A lone aspartate, set in a loop just past a short helix, marked the edge of the site on this target, a multi-ubiquitin domain-containing protein from Actinomycetes. The binder was a nanobody, numbered here sequentially along its chain. All structures and changes in binding came from computer prediction, and none was measured in the lab.

Target: MSRPDGASASRPPRTYKIIVNGQERTVSTEKLSFEEVVSLAFDPVPTGPSVLITVSFRHADQKPAEGTITAGNSVKIKNRTVFSVTATDKS

Starting nanobody: EVQLVESGGGLVQTGDSLRLSCAASGSLTGVFSSAWFRQAPGKQRELVARVNAAGITKYADFAKVRFTISRDTAKQTVYLQMSSLRPEDTAVYYCAVSTLYGTYWGQGTQVTVSS

Predicted starting complex, target first:
């Protein structure tokens, strides 16, 4: 699981610096699920029968490197992967 | 349908430690947050700690030093490790899991701390 980040003096698990809604986040997994990304964007997460949450990404470490994800799916990330998360209440 | 089952409560003495567990009895999907709440007699239910899907935690002030929330996503289980327990920690402790479709609540487990 670990991916060393060059000549660091310590050997922690590999971390990634990503952007979620314009804010830098540090994570230690190479994949992020829909739920994980939404939880990085909102705490607490808006929920309810009329709430729609969308997640888009770019600069991911996969093909395609950009797109959208839904519940049950994940994105392989790298440094500077960017997520945009929106929550819309249609009430 | 999914049920949350708390366990690990009981009668303990001041200064003891106790670990609460909350396990889902069915398959949970779309989980954004897991939390512990407590309610003492005559008081409102209050947050103890929560952890979201990204691993971000929040603790009530009384819990920051003495309690730790953790989870095992493979087992669909959330834990509350309580240390240095005091009589004022006496309450029913409830597990809650928040999903896109709403919040599931357990039935609660009694924790009683004697002096």
């Amino acid at each position: 699981m670990s991916r060393p980040d060059g000549a660091s003096a310590s050997r922690p698990p590999r971390t990634y610096k990503i952007i979620v809604n314009g804010q830098e986040r540090t994570v230690s997994t190479e994949k992020l699920s829909f739920e994980e990304v939404v939880s990085l964007a909102f705490d607490p997460v808006p929920t309810g029968p009329s709430v729609l949450i969308t997640v888009s990404f770019r600069h991911a470490d996969q093909k395609p490197a950009e797109g959208t994800i839904t519940a049950g799916n994940s994105v392989k990330i790298k440094n500077r992967t960017v997520f945009s998360v929106t929550a819309t209440d249609k009430s | 349908e999914v049920q949350l089952v708390e366990s690990g409560g009981g009668l303990v003495q001041t200064g003891d430690s106790l670990r609460l567990s909350c396990a889902a009895s069915g398959s949970l999907t779309g989980v954004f947050s897991s939390a512990w709440f407590r309610q003492a007699p005559g008081k409102q239910r209050e947050l103890v700690a929560r952890v979201n899907a990204a691993g971000i935690t929040k603790y009530a002030d009384f819990a920051k030093v003495r309690f730790t929330i953790s989870r095992d996503t493979a087992k669909q289980t959330v834990y509350l490790q309580m240390s240095s327990l005091r009589p004022e920690d006496t309450a029913v402790y409830y597990c809650a899991v928040s999903t896109l479709y709403g919040t599931y609540w357990g039935q609660g487990t009694q924790v009683t701390v004697s002096s």

That aspartate, the target's D43, formed a salt bridge with the binder's R50. The binder's N52, A53 and A54, also in CDR2, lay along the target helix, while F32 in CDR1 reached between helix and loop. Edits always refer to the binder, and each step was built on and compared with the best design so far.

## Step 1: F32→Y, L100→A

F32 rested against the target's E35, V38, V45 and T47, and L100 in CDR3 had no lasting contact. Predicted affinity increased, and both edits were carried forward. Y32 kept the same neighbors and added a backbone hydrogen bond to the target's S39, while A100 made no steady contact. The ring may have seated better, though neither edit was tested alone.

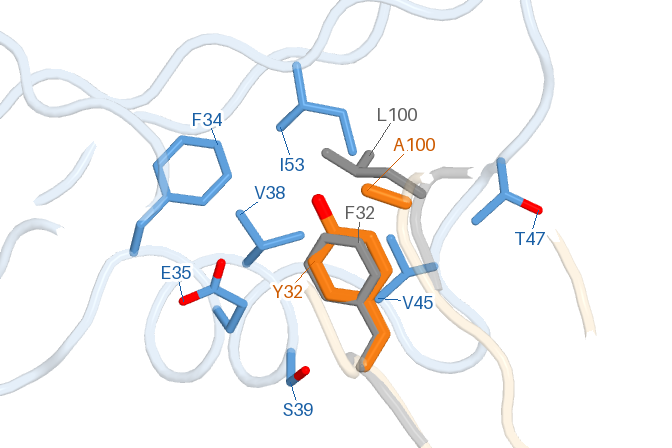
F32→Y and L100→A with target E35, V38, S39, V45 and T47 (old side chains gray, new ones orange, target residues blue). Dashes in these pictures mark polar contacts in a single prediction; the description keeps to bonds found in a majority of the models.

## Step 2: G30→S, Y32→F, T103→D

G30 grazed the target's E35, Y32 lay between helix and loop, and T103 had no steady partner. Predicted affinity was essentially unchanged, so the edits were not kept. S30 hydrogen-bonded to E35, D103 brushed T47, and F32 retained the tyrosine's contacts while adding target F34 and I53. Extra contacts evidently did not guarantee a gain.

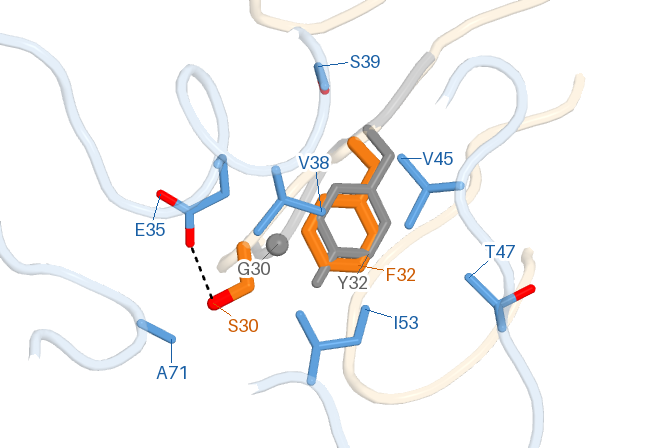
Y32→F and G30→S with target E35, V38, S39, V45 and T47.

## Step 3: Y32→M, A54→L

Y32 supplied the ring and a backbone bond to the target's S39, and A54 touched S39 and L40. The calculation disfavored the pair. The pose shifted: M32 lost T47 and the S39 bond, L54 reached E36, and the binder's N52 lost its own hydrogen bond to the S39 backbone. New contacts, including a bond from the binder's A53 to S39, apparently did not compensate.

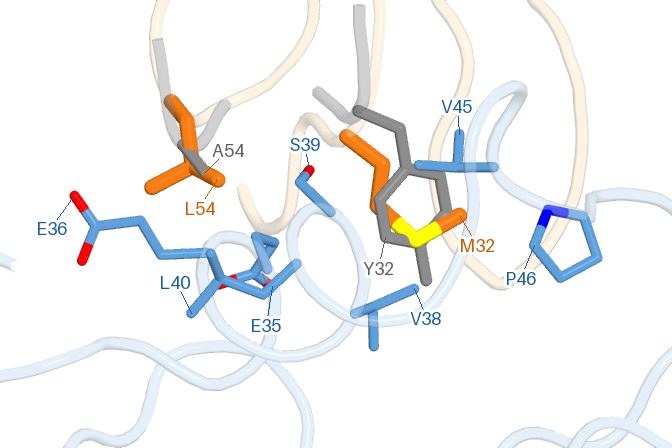
Y32→M and A54→L with target E35, E36, V38, S39, L40 and V45.

## Step 4: G30→S, S98→P, T103→D

G30 only skimmed the target's E35, and neither CDR3 residue held a steady contact. Predicted affinity decreased sharply, and the model could not place the binder reliably. Proline may have constrained CDR3 awkwardly in this particular sequence, but the contacts offered no explanation.

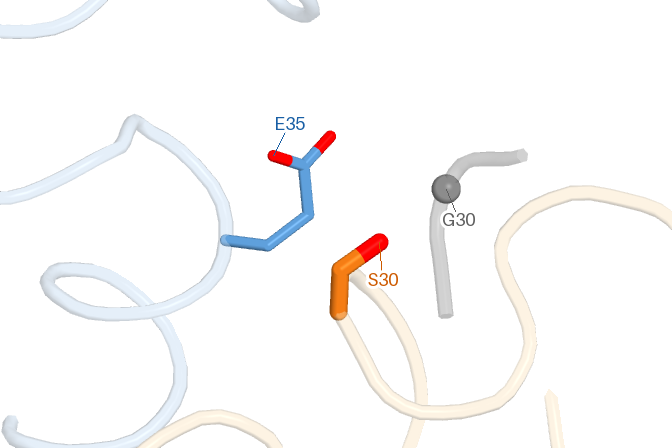
G30→S beside target E35, with the variant overlaid on the earlier pose.

## Step 5: R50→L, N52→H, A54→D

R50 paired with the target's D43, N52 bonded to the S39 backbone, and A54 met S39 and L40. This combination was strongly disfavored by the calculation and gave no trustworthy pose. Leucine cannot form a salt bridge, histidine changes the hydrogen-bond geometry, and aspartate brings negative charge toward an acidic surface. Any of these could have contributed.

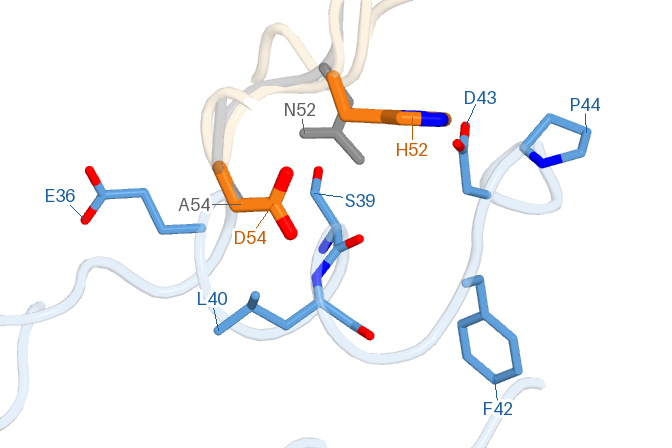
N52→H and A54→D overlaid on the earlier pose, with target E36, S39, L40 and D43.

## Step 6: N52→T, A54→P

Both original residues touched the target's S39, with N52 bonding to its backbone and A54 also meeting L40. Predicted affinity decreased by a wide margin. T52 hardly reached S39, and P54 lay against E36 and L40. Threonine was probably too short to replace the amide's bond, and proline may also have distorted the CDR2 turn.

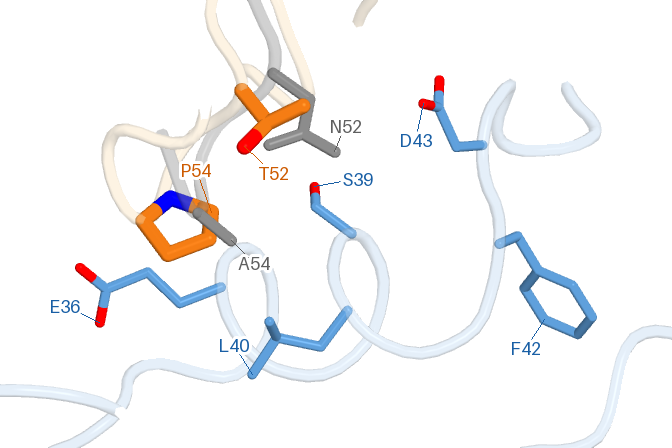
A54→P and N52→T with target E36, S39 and L40.

## Step 7: Y32→F, N52→D, S98→D

Y32 and N52 each hydrogen-bonded to the target's S39, while S98 had no regular partner. The calculation heavily disfavored the variant and left its position uncertain. Aspartate has asparagine's shape but cannot donate a hydrogen bond to a backbone carbonyl. Two added negative charges may also have been unwelcome near the target's acidic residues.

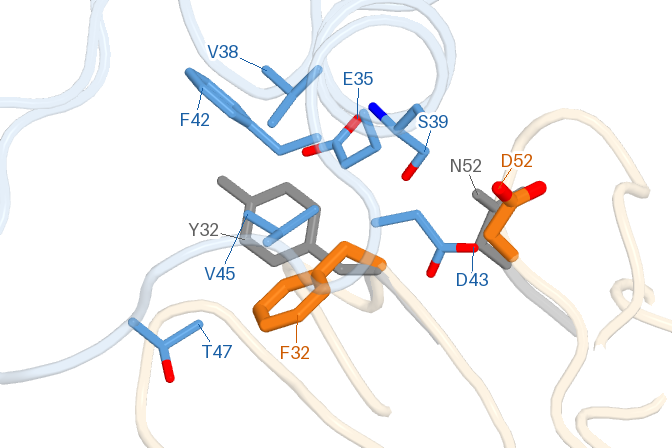
Y32→F and N52→D overlaid on the earlier pose, with target E35, S39 and D43.

## Step 8: Y32→N, A53→Y

Y32 covered the target's E35, V38, V45 and T47, and A53 sat against E35 and E36. There was a large decrease in predicted affinity, with no dependable pose. The edits plausibly removed a ring from two valines that suited it and forced another into a spot sized for a methyl group.

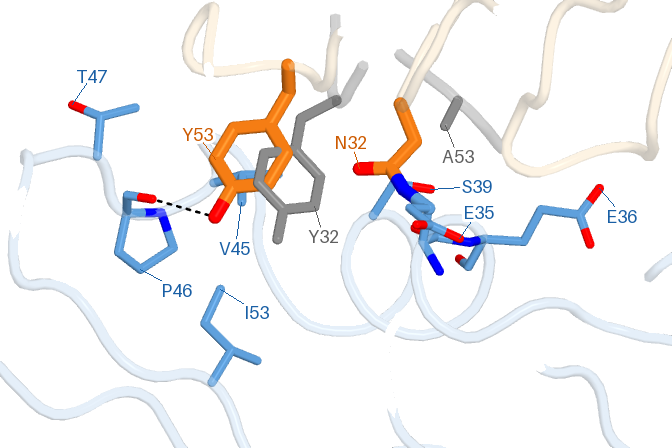
Y32→N and A53→Y with target E35, E36, S39, V45 and T47.

## Step 9: V31→Y, Y32→F

V31 had only slight contact with the target's E35, and Y32 spanned helix and loop. Predicted affinity decreased. Y31 gained no new partner, while F32 kept the ring contacts but lost the backbone bond to S39. Since F32 had held that bond in step 2, its bulky new neighbor may have disturbed CDR1.

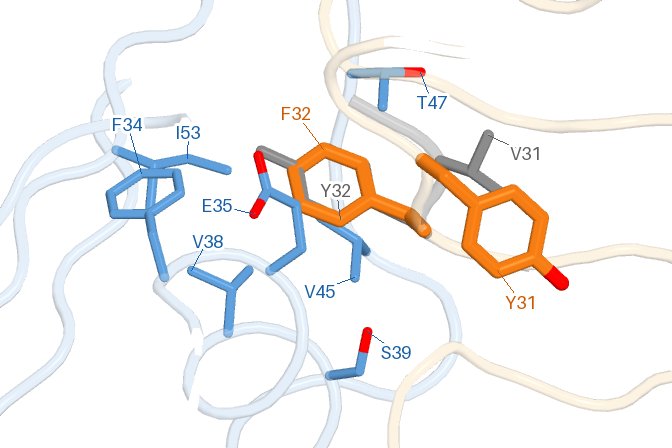
Y32→F and V31→Y with target E35, V38, S39, V45 and T47.

## Step 10: Y32→F, I56→T

Y32 occupied its usual place, and I56 in CDR2 lightly touched the target's S39, L40 and D43. The pair was disfavored by the calculation. F32 preserved the tyrosine's contacts and added F34, whereas T56 brushed only D43. The isoleucine's nonpolar cover at the rim may have mattered, although the edits were not separated.

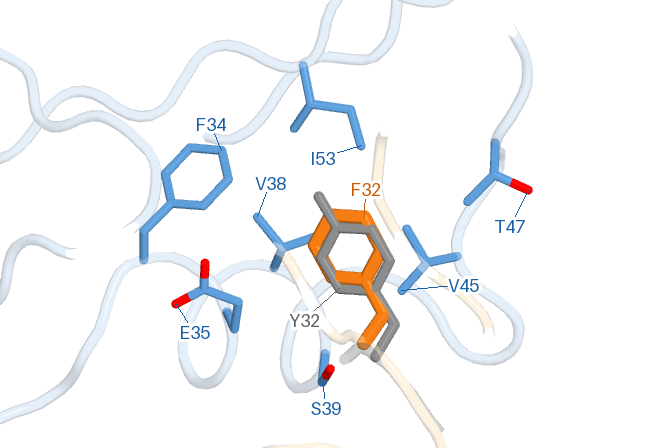
Y32→F with target F34, E35, V38, S39, V45 and T47.

## Step 11: G30→S, S34→E, A100→V

G30 grazed the target's E35, and the binder's S34 and A100 made no steady contact. The calculation favored this set, which became the best design so far. S30 hydrogen-bonded to E35, V100 settled against target F34 and A71, and E34 had no regular partner. The binder's Y32 also gained F34, and R50 gained P44. A wider hydrophobic patch was a plausible cause, as the S30 bond had brought no net gain in step 2.

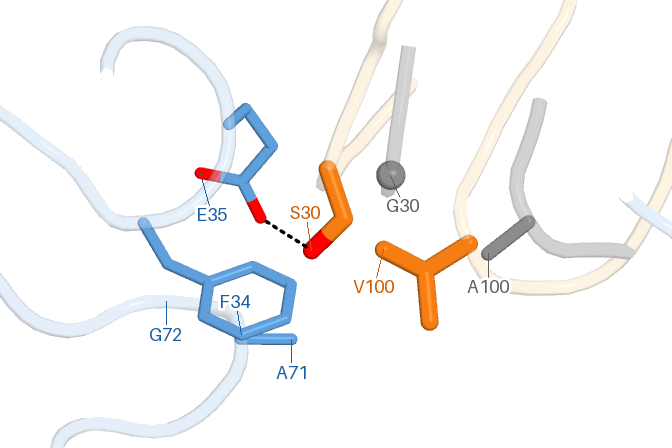
G30→S and A100→V with target F34, E35, A71 and G72.

## Step 12: R50→L, A54→R, S98→Y

R50 engaged the target's D43 and P44, A54 touched L40, and S98 skimmed T47. Predicted affinity decreased steeply, and no reliable pose emerged. An arginine at 54 did not rescue the loss of the one at 50, which suggested that the charge needed precise placement. Either of the larger side chains could also have crowded the interface.

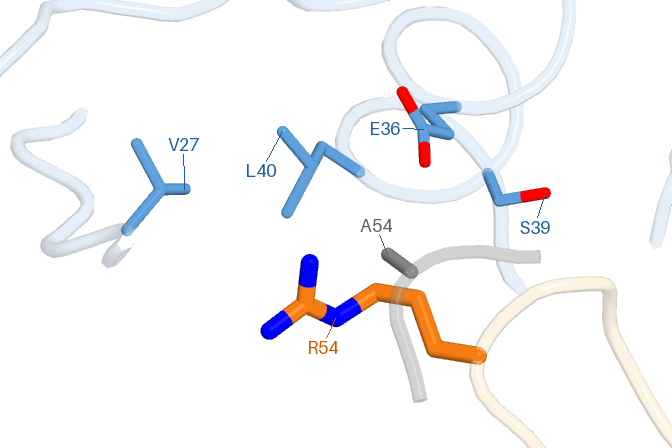
A54→R with target E36, S39 and L40.

## Step 13: N52→I, A54→G

N52 bonded to the backbone of the target's S39, and A54 rested on L40. The calculation strongly disfavored the edits. I52 still touched S39 but could not hydrogen-bond, and G54 merely grazed E36. The binder's K58 gained a salt bridge to D43, while Y32 lost F34 and R50 lost P44. Removing the amide and the methyl group probably loosened the fit along the helix.

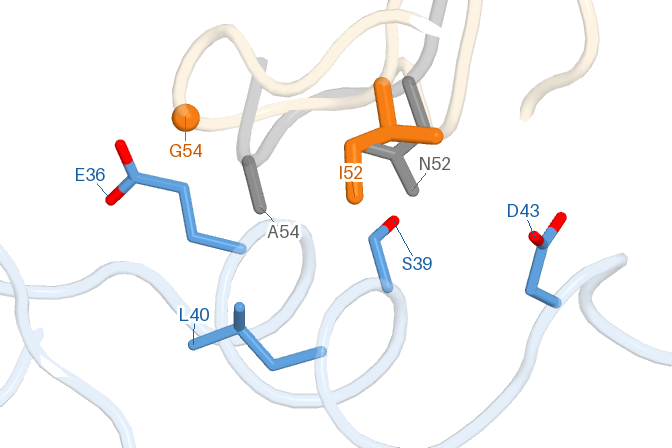
N52→I and A54→G with target E36, S39, L40 and D43.

## Step 14: Y32→F, S98→P

Y32 contacted the target's F34, E35, V38, S39, V45 and T47, and S98 just reached T47. Predicted affinity held about level, and the edits were set aside. F32 reproduced every tyrosine contact, while P98 had no steady one. The ring seemed more important than its hydroxyl, and proline was tolerated here, unlike in the step 4 combination.

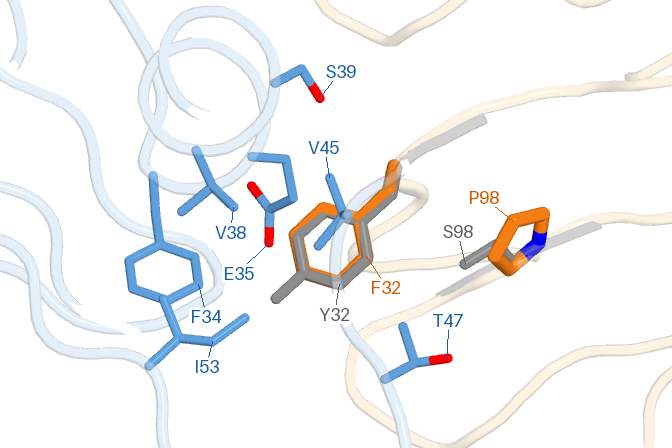
Y32→F and S98→P with target F34, E35, V38, S39, V45 and T47.

## Step 15: S30→I, N52→E, I56→V

S30 and N52 hydrogen-bonded to the target's E35 and S39 respectively, and I56 lay at the rim. A large decrease in predicted affinity followed, and the pose could not be trusted. Both hydrogen-bond donors were gone, and glutamate added a negative charge near D43, so several causes were possible.

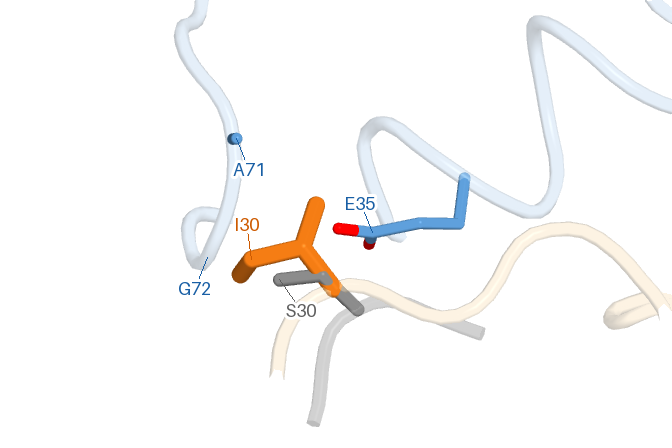
S30→I with target E35, A71 and G72.

## Step 16: Y32→F, N52→D, T103→S

Y32 and N52 flanked the target's S39, and T103 lightly touched T47. The variant was heavily disfavored by the calculation, with no settled placement. Phenylalanine had been tolerated in step 14 and the edit at 103 was mild, making D52 the likeliest cause, consistent with step 7.

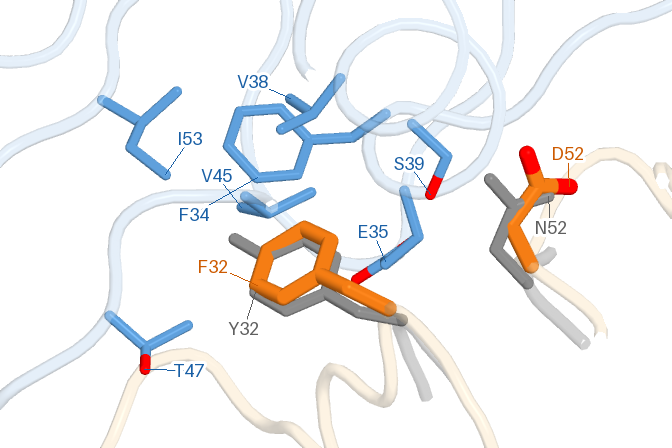
Y32→F and N52→D with target E35, V38, S39, V45 and T47.

## Step 17: S33→A, S98→P, T103→D

S33 in CDR1 had no steady contact, while S98 and T103 both brushed the target's T47. Predicted affinity increased, and all three edits were carried forward. D103 now accepted a hydrogen bond from T47, P98 stayed in light contact with it, and A33 had no regular partner. Proline may have helped position the aspartate. Yet S30, P98 and D103 had fared badly together in step 4, so their value apparently depended on the binder's residues at 33, 34 or 100.

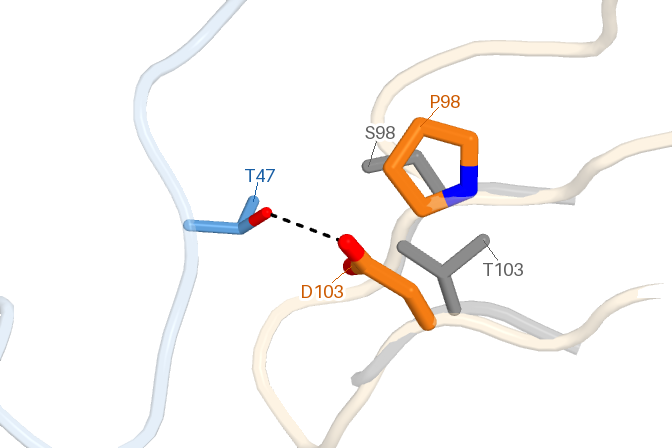
T103→D and S98→P with target T47.

## Step 18: Y32→N, R50→Y, D103→E

Y32 bridged helix and loop, R50 paired with the target's D43, and D103 bonded to T47. The calculation disfavored this set by a wide margin and found no convincing pose. Losing both the central ring and the salt bridge was the probable reason, leaving the effect of the longer acid unknown.

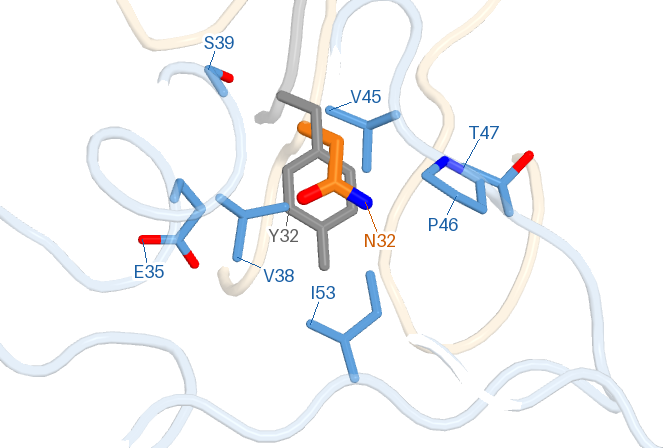
Y32→N with target E35, V38, S39, V45 and T47.

## Step 19: Y32→E, V100→A, Y101→R

Y32 and V100 shared the target's F34, and V100 also met A71, which Y101 grazed. Predicted affinity decreased greatly, and the binder's placement became uncertain. Glutamate would put a negative charge among nonpolar residues and beside E35, while alanine would likely give up the valine's contacts. The arginine's part could not be separated.

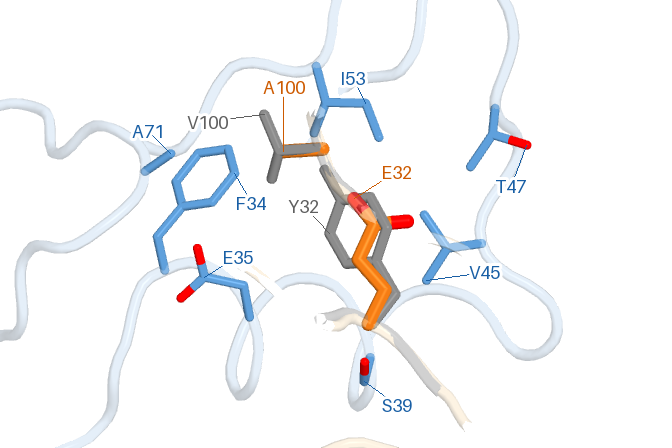
Y32→E and V100→A overlaid on the earlier pose, with target F34, E35, V45 and A71.

## What this target wants from a binder

The best design overall came from step 17. Its modelled interface was confident, and the calculation strongly favored it over the start. Its net edits were G30→S, F32→Y, S33→A, S34→E, S98→P, L100→V and T103→D.

Final nanobody: EVQLVESGGGLVQTGDSLRLSCAASGSLTSVYAEAWFRQAPGKQRELVARVNAAGITKYADFAKVRFTISRDTAKQTVYLQMSSLRPEDTAVYYCAVPTVYGDYWGQGTQVTVSS

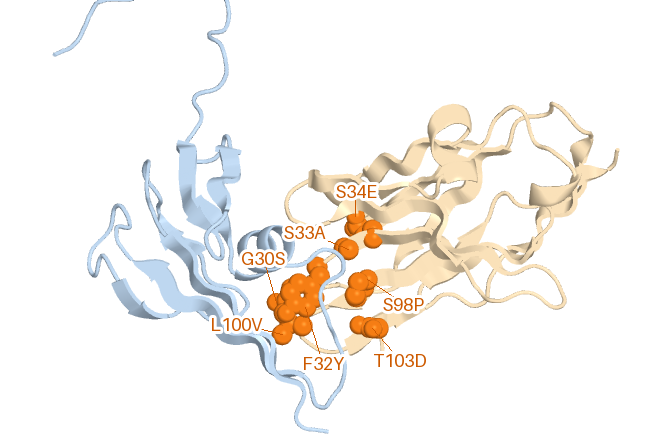
The final complex, with the target pale blue, the binder pale orange and side chains that differ from the start as orange spheres.

The predictions favored an aromatic ring at binder position 32, covering the target's F34, E35, V38, V45 and T47, with tyrosine retained and phenylalanine sometimes comparable. In CDR2 they favored R50 for the salt bridge to D43, N52 for the hydrogen bond to the S39 backbone, and small alanines at 53 and 54 against the helix. Around this core, the favored combinations placed the binder's S30 at E35, V100 against F34 and A71, and D103 at T47.

Every variant that removed the ring at 32, replaced R50 or N52, or changed either CDR2 alanine was disfavored, as were those with tyrosine at 31 or threonine at 56. The predictions particularly argued against an acid at 32 or 52 near this already acidic surface. Because edits always came in groups, these preferences remained inferences, and those in CDR3 depended on the surrounding sequence.